The nanobody covered a mostly helical surface of its target, a DNA-binding protein, where hydrophobic side chains lay among charged and polar ones, and it reached both ends of the target chain.

Target sequence: MATQKALTPDQVKQRFRQRGITITQWAAEHGYKRNAVYRVLNGFDKANYGQAHDIAVALGLKACDPVAA

Starting nanobody (VHH): EVQLVESGGRLVRTGGSLRLSCAASGRTSSFAFMGWFRQAPGKEREVVAAINLLSEETMHADFVKGRFTISRDNAKNTVYLQMNSLKPEDTAVYYCAAGRLSGSGKYFYYWGQGTQVTVSS

Predicted starting complex, target first:
């Protein structure tokens, strides 16, 4: 599998600004609490497993393997 | 309700090119990924390519490296698969897939009906 390049937190924040969407709006659309997304984006959660990992992958902060289950 | 509709599959000769399209409709704003899978007769469905809808980073299976390219129209909920240098072993039904992050390891919960690609010698 080809390796996907991970974004930095600043690059992710830039994507939110460029697209005119807020962390609150994005979190709600994806079914996450705003604070959970905030903690992952700003490094307060290491996002090693569970929902936090899912958030980090969705934000592009961590690469994922697209292997179907 | 989410719907994924593939188009563009057809018969082509070896060495030819095709472009597949997948239009997503319904509640699509929660998707984290969209991608393409394929299934040949008697084989398991396999990932071909995927794209992260926020970061726009792409992933391609090694067996299509350099020949297929996934892309996305940012103004639409549409992804494409550009297929070049087609070979008979690429013959399969190609499925569009999309997913929401809902738990460990599963990213693709919605699937299209599939579009047939047949590559003749």
């Amino acid at each position: 599998m080809a390796t996907q390049k991970a974004l930095t937190p600043d690059q992710v924040k830039q994507r939110f600004r460029q697209r005119g969407i807020t962390i609150t709006q994005w979190a709600a659309e994806h079914g996450y609490k705003r604070n959970a997304v905030y903690r992952v984006l700003n490094g307060f959660d290491k996002a090693n497993y569970g929902q936090a990992h899912d958030i980090a992958v969705a934000l592009g902060l961590k690469a994922c393997d697209p292997v179907a289950a | 309700e989410v719907q994924l509709v593939e188009s563009g599959g057809r018969l082509v000769r070896t060495g030819g090119s095709l472009r597949l399209s997948c239009a997503a409709s319904g509640r699509t704003s929660s998707f984290a990924f969209m991608g393409w899978f394929r299934q040949a007769p008697g084989k398991e469905r396999e990932v071909v390519a995927a794209i992260n809808l926020l970061s726009e980073e792409t992933m391609h299976a090694d067996f299509v490296k350099g020949r297929f390219t996934i892309s996305r129209d940012n103004a639409k909920n549409t992804v494409y698969l550009q297929m070049n240098s087609l070979k008979p072993e690429d013959t399969a039904v190609y499925y569009c897939a999309a997913g929401r992050l809902s738990g460990s390891g599963k990213y693709f919960y919605y699937w299209g009906q599939g579009t047939q690609v047949t590559v003749s010698s």

All structures and outcomes here were computed, and none was measured. Numbering is sequential along each chain and follows no antibody scheme. Each mutant was built on and compared with the reference, the best design up to that point.

For N52→I in CDR2, the predicted binding verdict was unfavorable. N52 had hydrogen-bonded to the backbone of target V57, which an isoleucine side chain cannot do. The mutant could not be placed reliably, plausibly for want of that anchor.

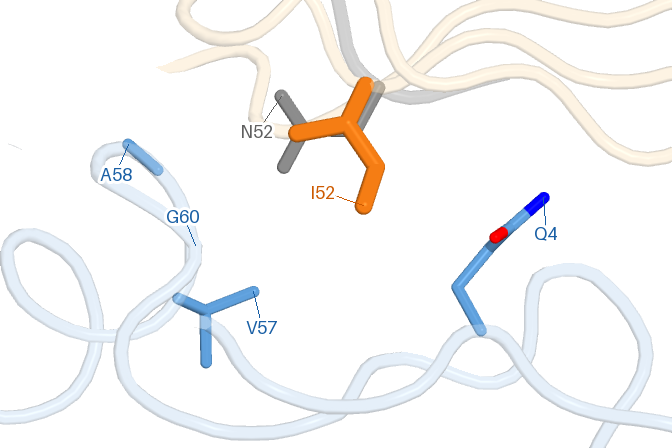
N52→I, with the old side chain gray, the new one orange, and target Q4, V57, A58 and G60 blue. Only one of the repeated predictions is pictured each time, with dashes for its possible hydrogen bonds; the text goes by what most predictions agree on, which may be fewer bonds.

After N52→D, predicted affinity was lower, and the pose was again uncertain. Aspartate has asparagine's shape but lacks its hydrogen-bond donor, suggesting that the backbone of target V57 needed the amide.

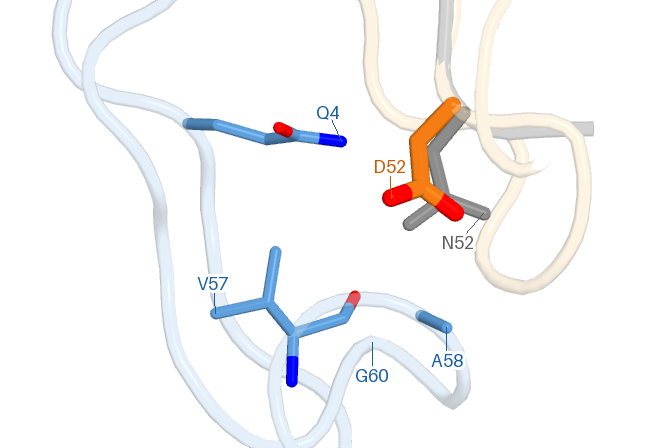
N52→D laid onto the reference pose, near target Q4, V57 and A58.

Following L54→I and M59→D in CDR2, the modelled complex showed impaired binding and no dependable geometry. L54 had nestled against target F16, W26 and L59, and M59 against target Q4, C64 and P66. Altered branching or the added charge could have spoiled this packing.

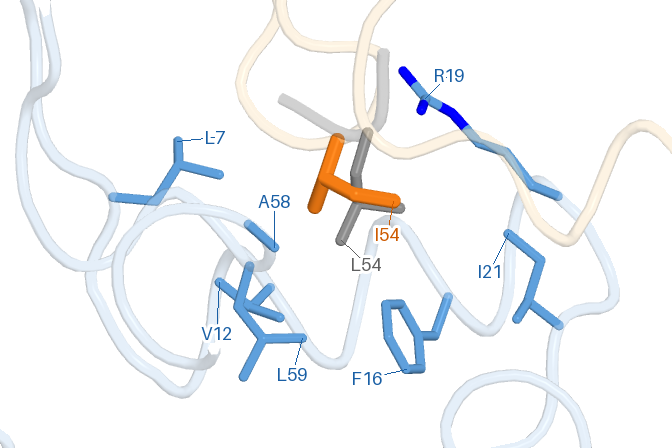
L54→I among target F16, R19, I21 and L59.

Looking at L54→Y with S102→G in CDR3, the computed verdict was unfavorable. Tyrosine may have been too large for leucine's hydrophobic pocket, while S102 had only grazed target D54. With placement unresolved, neither swap could be singled out.

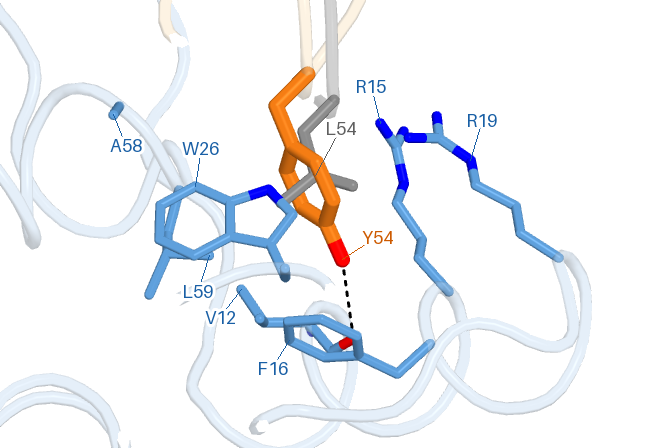
L54→Y among target F16, R19, W26 and L59.

After L101→P and S102→A in CDR3, predicted affinity was far higher, and both entered the reference. L101 had rested on target D54; P101 also lay against target V57 and A58 and made a backbone hydrogen bond to target Y32. A102, like the serine, scarcely met target D54. The contacts pointed to proline, whose ring may have stiffened the loop, but its contribution was not isolated.

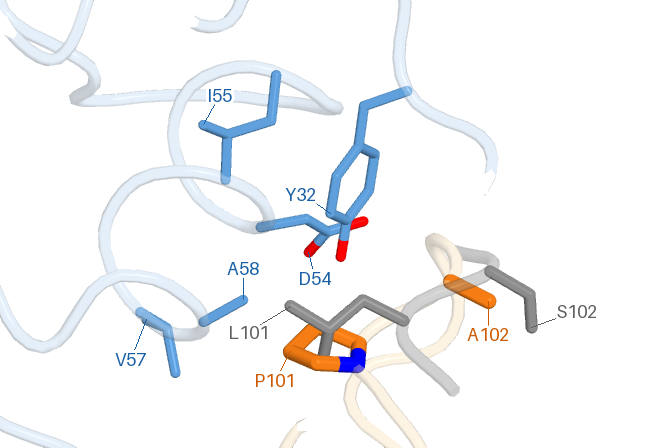
L101→P and S102→A beside target Y32, D54, V57 and A58.

Following P101→Y, modelled binding was severely impaired, with no trustworthy pose. A bulky aromatic group probably could not reproduce proline's close fit against target D54, V57 and A58 or its restraint of the backbone.

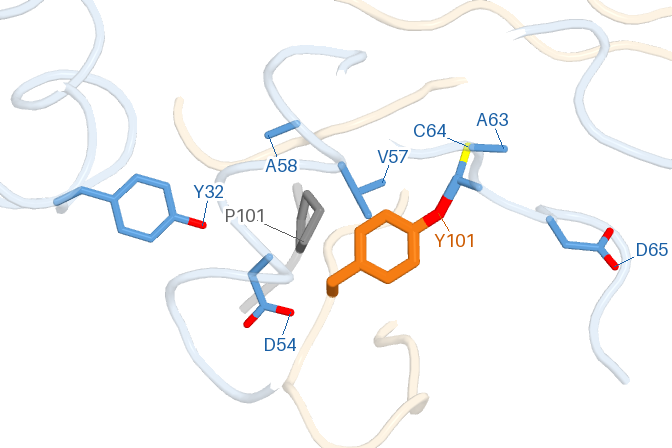
P101→Y near target Y32, D54, V57 and C64.

For E57→L in CDR2, the predicted verdict was favorable, and the swap was carried forward. Leucine kept glutamate's contacts with target K5 and L7 and added target A6, while binder T58 gained hydrogen bonds to target Q4. Other contacts with that glutamine were lost, but a nonpolar side chain seemed to suit this stretch better.

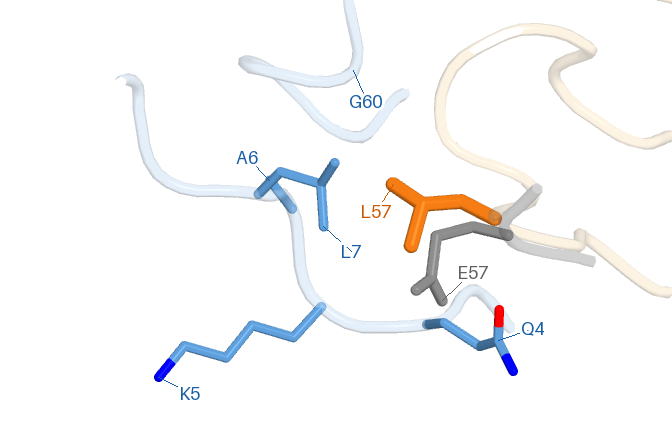
E57→L beside target Q4, K5, A6 and L7.

After Y107→L in CDR3, expected affinity was about the same, and the reference stood. Tyrosine had touched target V57, C64 and P66, whereas leucine reached only P66, so the ring's extra contacts apparently mattered little in this background.

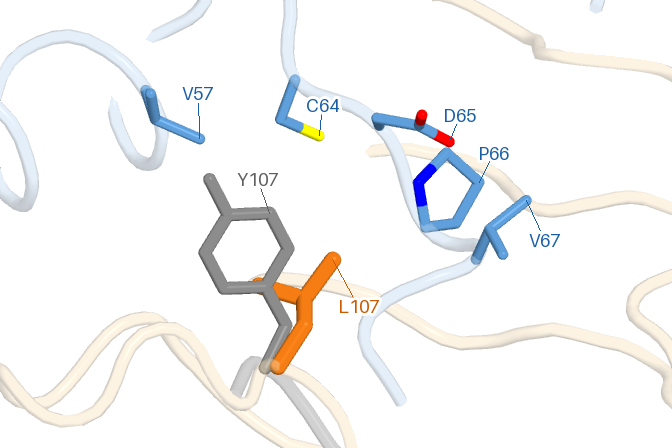
Y107→L near target V57, C64 and P66.

Following S29→Y and S30→L in CDR1, the complex showed impaired predicted binding. Binder position 29 still leaned on target E29, and position 30 still skimmed target E29 and H30. The contacts did not explain the decline.

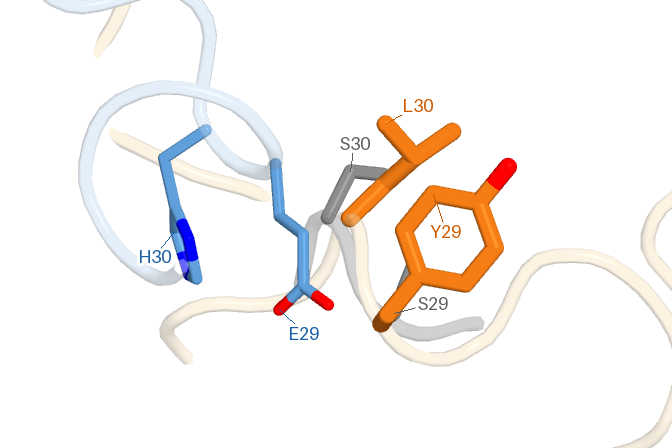
S29→Y and S30→L beside target E29 and H30.

Looking at K106→I in CDR3, the computed verdict was strongly favorable, and this mutant became the reference. Lysine had met only target A69. Isoleucine settled against target V57, C64 and D65 and formed backbone-to-backbone hydrogen bonds with target D65 and V67, while binder F108 also paired with V67. Being hydrophobic and β-branched, isoleucine probably encouraged strand-like pairing with the target's C-terminal segment.

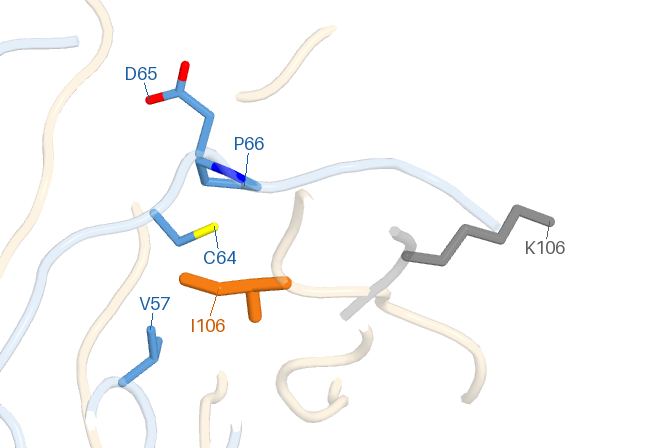
K106→I near target V57, C64, D65 and P66, with the old binder laid onto the new pose.

After F33→V in CDR1 and L57→H in CDR2, predicted affinity was far lower. F33 had covered target V57, but valine made no lasting contact. Histidine stayed against target A6 and L7 and bonded to the backbone of target K5, but left target G60. Either the missing phenyl ring or the added polarity could have been responsible.

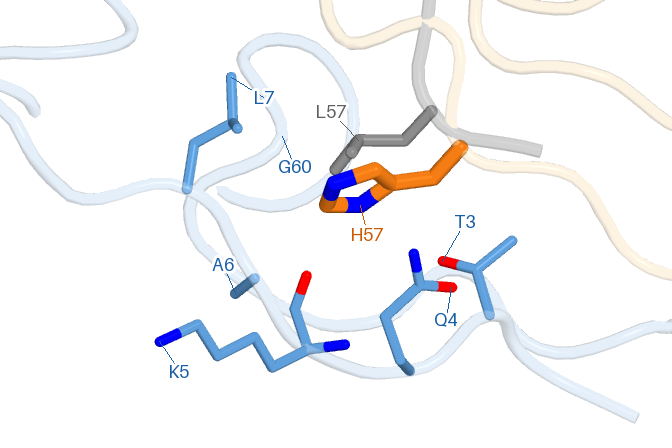
L57→H near target K5, A6, L7 and G60.

Following A32→L in CDR1, modelled binding was essentially unchanged, and the swap was not kept. Alanine had brushed target H30 and A58, whereas leucine engaged target W26, H30 and Y32. Losses elsewhere, including binder F31's backbone bond to target H30, may have offset the new packing.

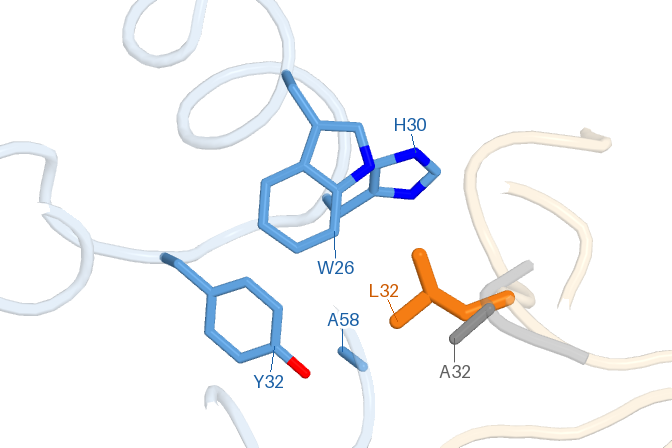
A32→L among target W26, H30, Y32 and A58.

For F108→E in CDR3, the predicted verdict was strongly unfavorable. F108 had lain against target P66, its backbone paired with target V67 and A69. Glutamate held no stable contact, suggesting that a charge was ill suited to this nonpolar strand.

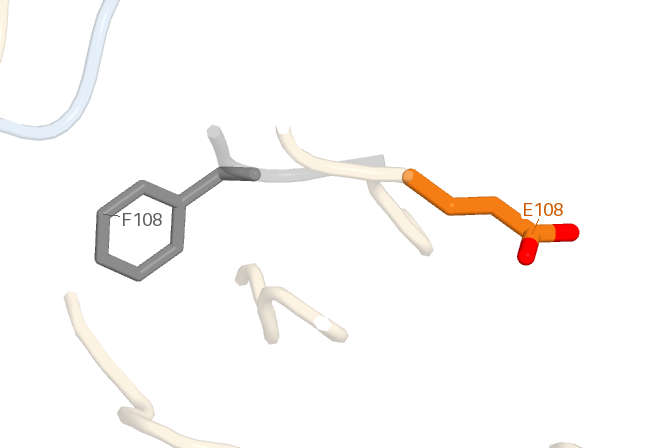
F108→E, with the old binder laid onto the new pose and no target residue near enough to draw.

After M59→F, computed affinity was much lower. Methionine had spanned target T3 and P66; phenylalanine retained only P66, and binder L57 lost target L7. A rigid ring presumably fitted between the target's two ends less well than a flexible chain.

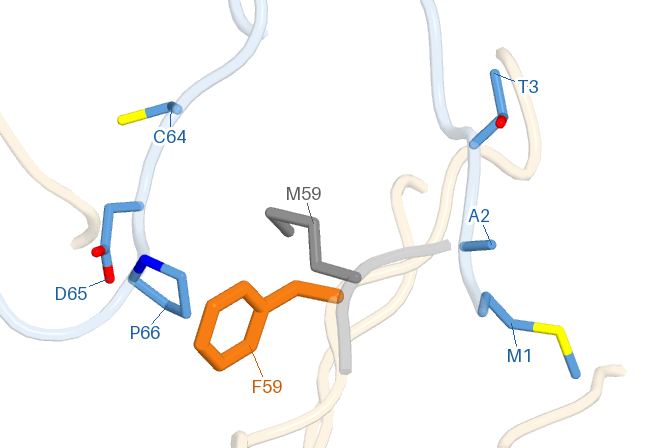
M59→F near target M1, T3, C64 and P66.

Following F108→I, the complex showed greatly impaired predicted binding. Isoleucine only grazed target A68, keeping neither the packing against target P66 nor the backbone pairing. Hydrophobicity alone thus seemed insufficient, and the aromatic ring may have held the strand in place.

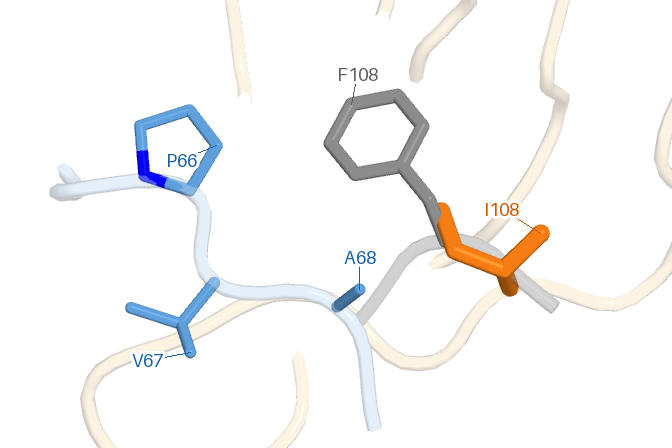
F108→I beside target P66, V67 and A68.

Looking at P101→H with Y107→L, the computed verdict was strongly unfavorable. Histidine hydrogen-bonded to target D54 and touched target V57 and C64, but gave up target A58. Leucine lost tyrosine's contacts, by then with target V67 and A69. Removing proline was a plausible cause, but Y107 had changed partners since its neutral swap and could also have mattered.

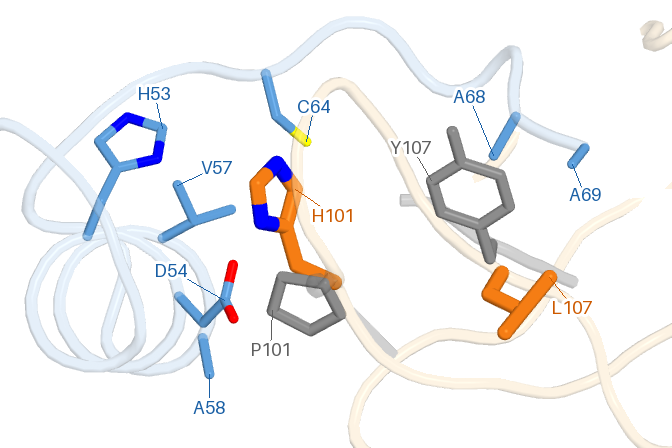
P101→H and Y107→L near target D54, V57, C64 and A68.

After S55→T and M59→W in CDR2, predicted affinity was lower. Threonine preserved serine's contact with target L7 and its backbone bond to target R15. Tryptophan kept target P66 and bonded to target D65 but, like phenylalanine, lost target T3. That made it the likelier cause, though it was not tested alone.

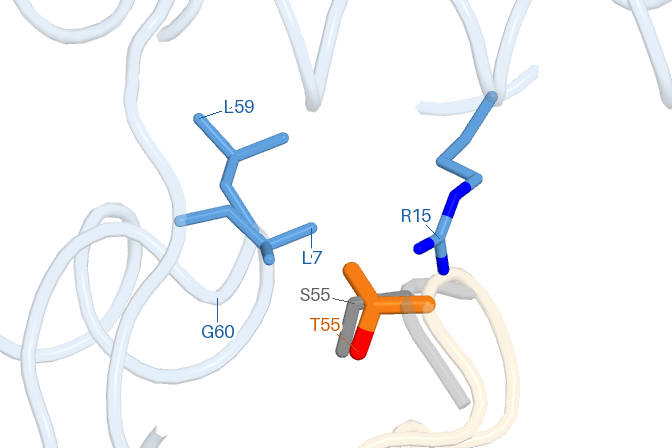
S55→T near target L7, R15, L59 and G60.

The best design overall carried E57→L, L101→P, S102→A and K106→I. It was predicted to bind far better than the start, through a confidently modelled interface.

Its sequence: EVQLVESGGRLVRTGGSLRLSCAASGRTSSFAFMGWFRQAPGKEREVVAAINLLSELTMHADFVKGRFTISRDNAKNTVYLQMNSLKPEDTAVYYCAAGRPAGSGIYFYYWGQGTQVTVSS

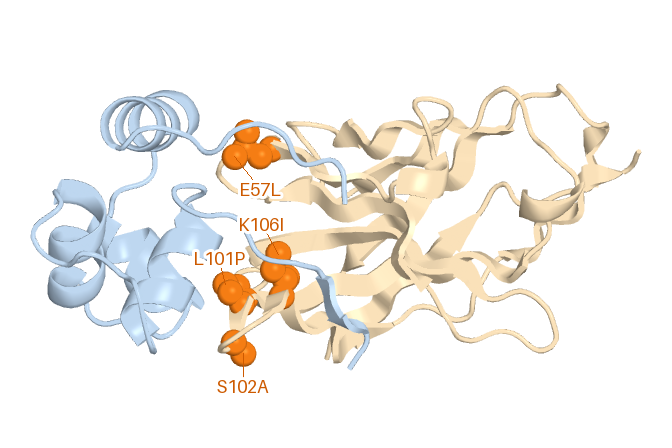
The whole final complex, with the target pale blue, the binder pale orange, and side chains that differ from the start as orange spheres.

The predictions favored a binder that held both ends of the target along with the helices between them. In CDR3, that meant proline at 101 against target D54, V57 and A58, then isoleucine at 106 and phenylalanine at 108, pairing backbones with the C-terminal strand. In CDR2, it meant an amide at 52 for the backbone of target V57, leucine at 57 against target A6 and L7, and flexible methionine at 59 between target T3 and P66. Keeping binder L54 in its hydrophobic pocket and F33 over target V57 also looked preferable, although that evidence came only from paired swaps.

The predictions argued against charge at binder positions 52, 57, 106 and 108, aromatic rings at 59 and 101, and isoleucine at 52 or 108. Larger side chains at CDR1 positions 29, 30 and 32 brought no predicted gain, even where they touched more of the target.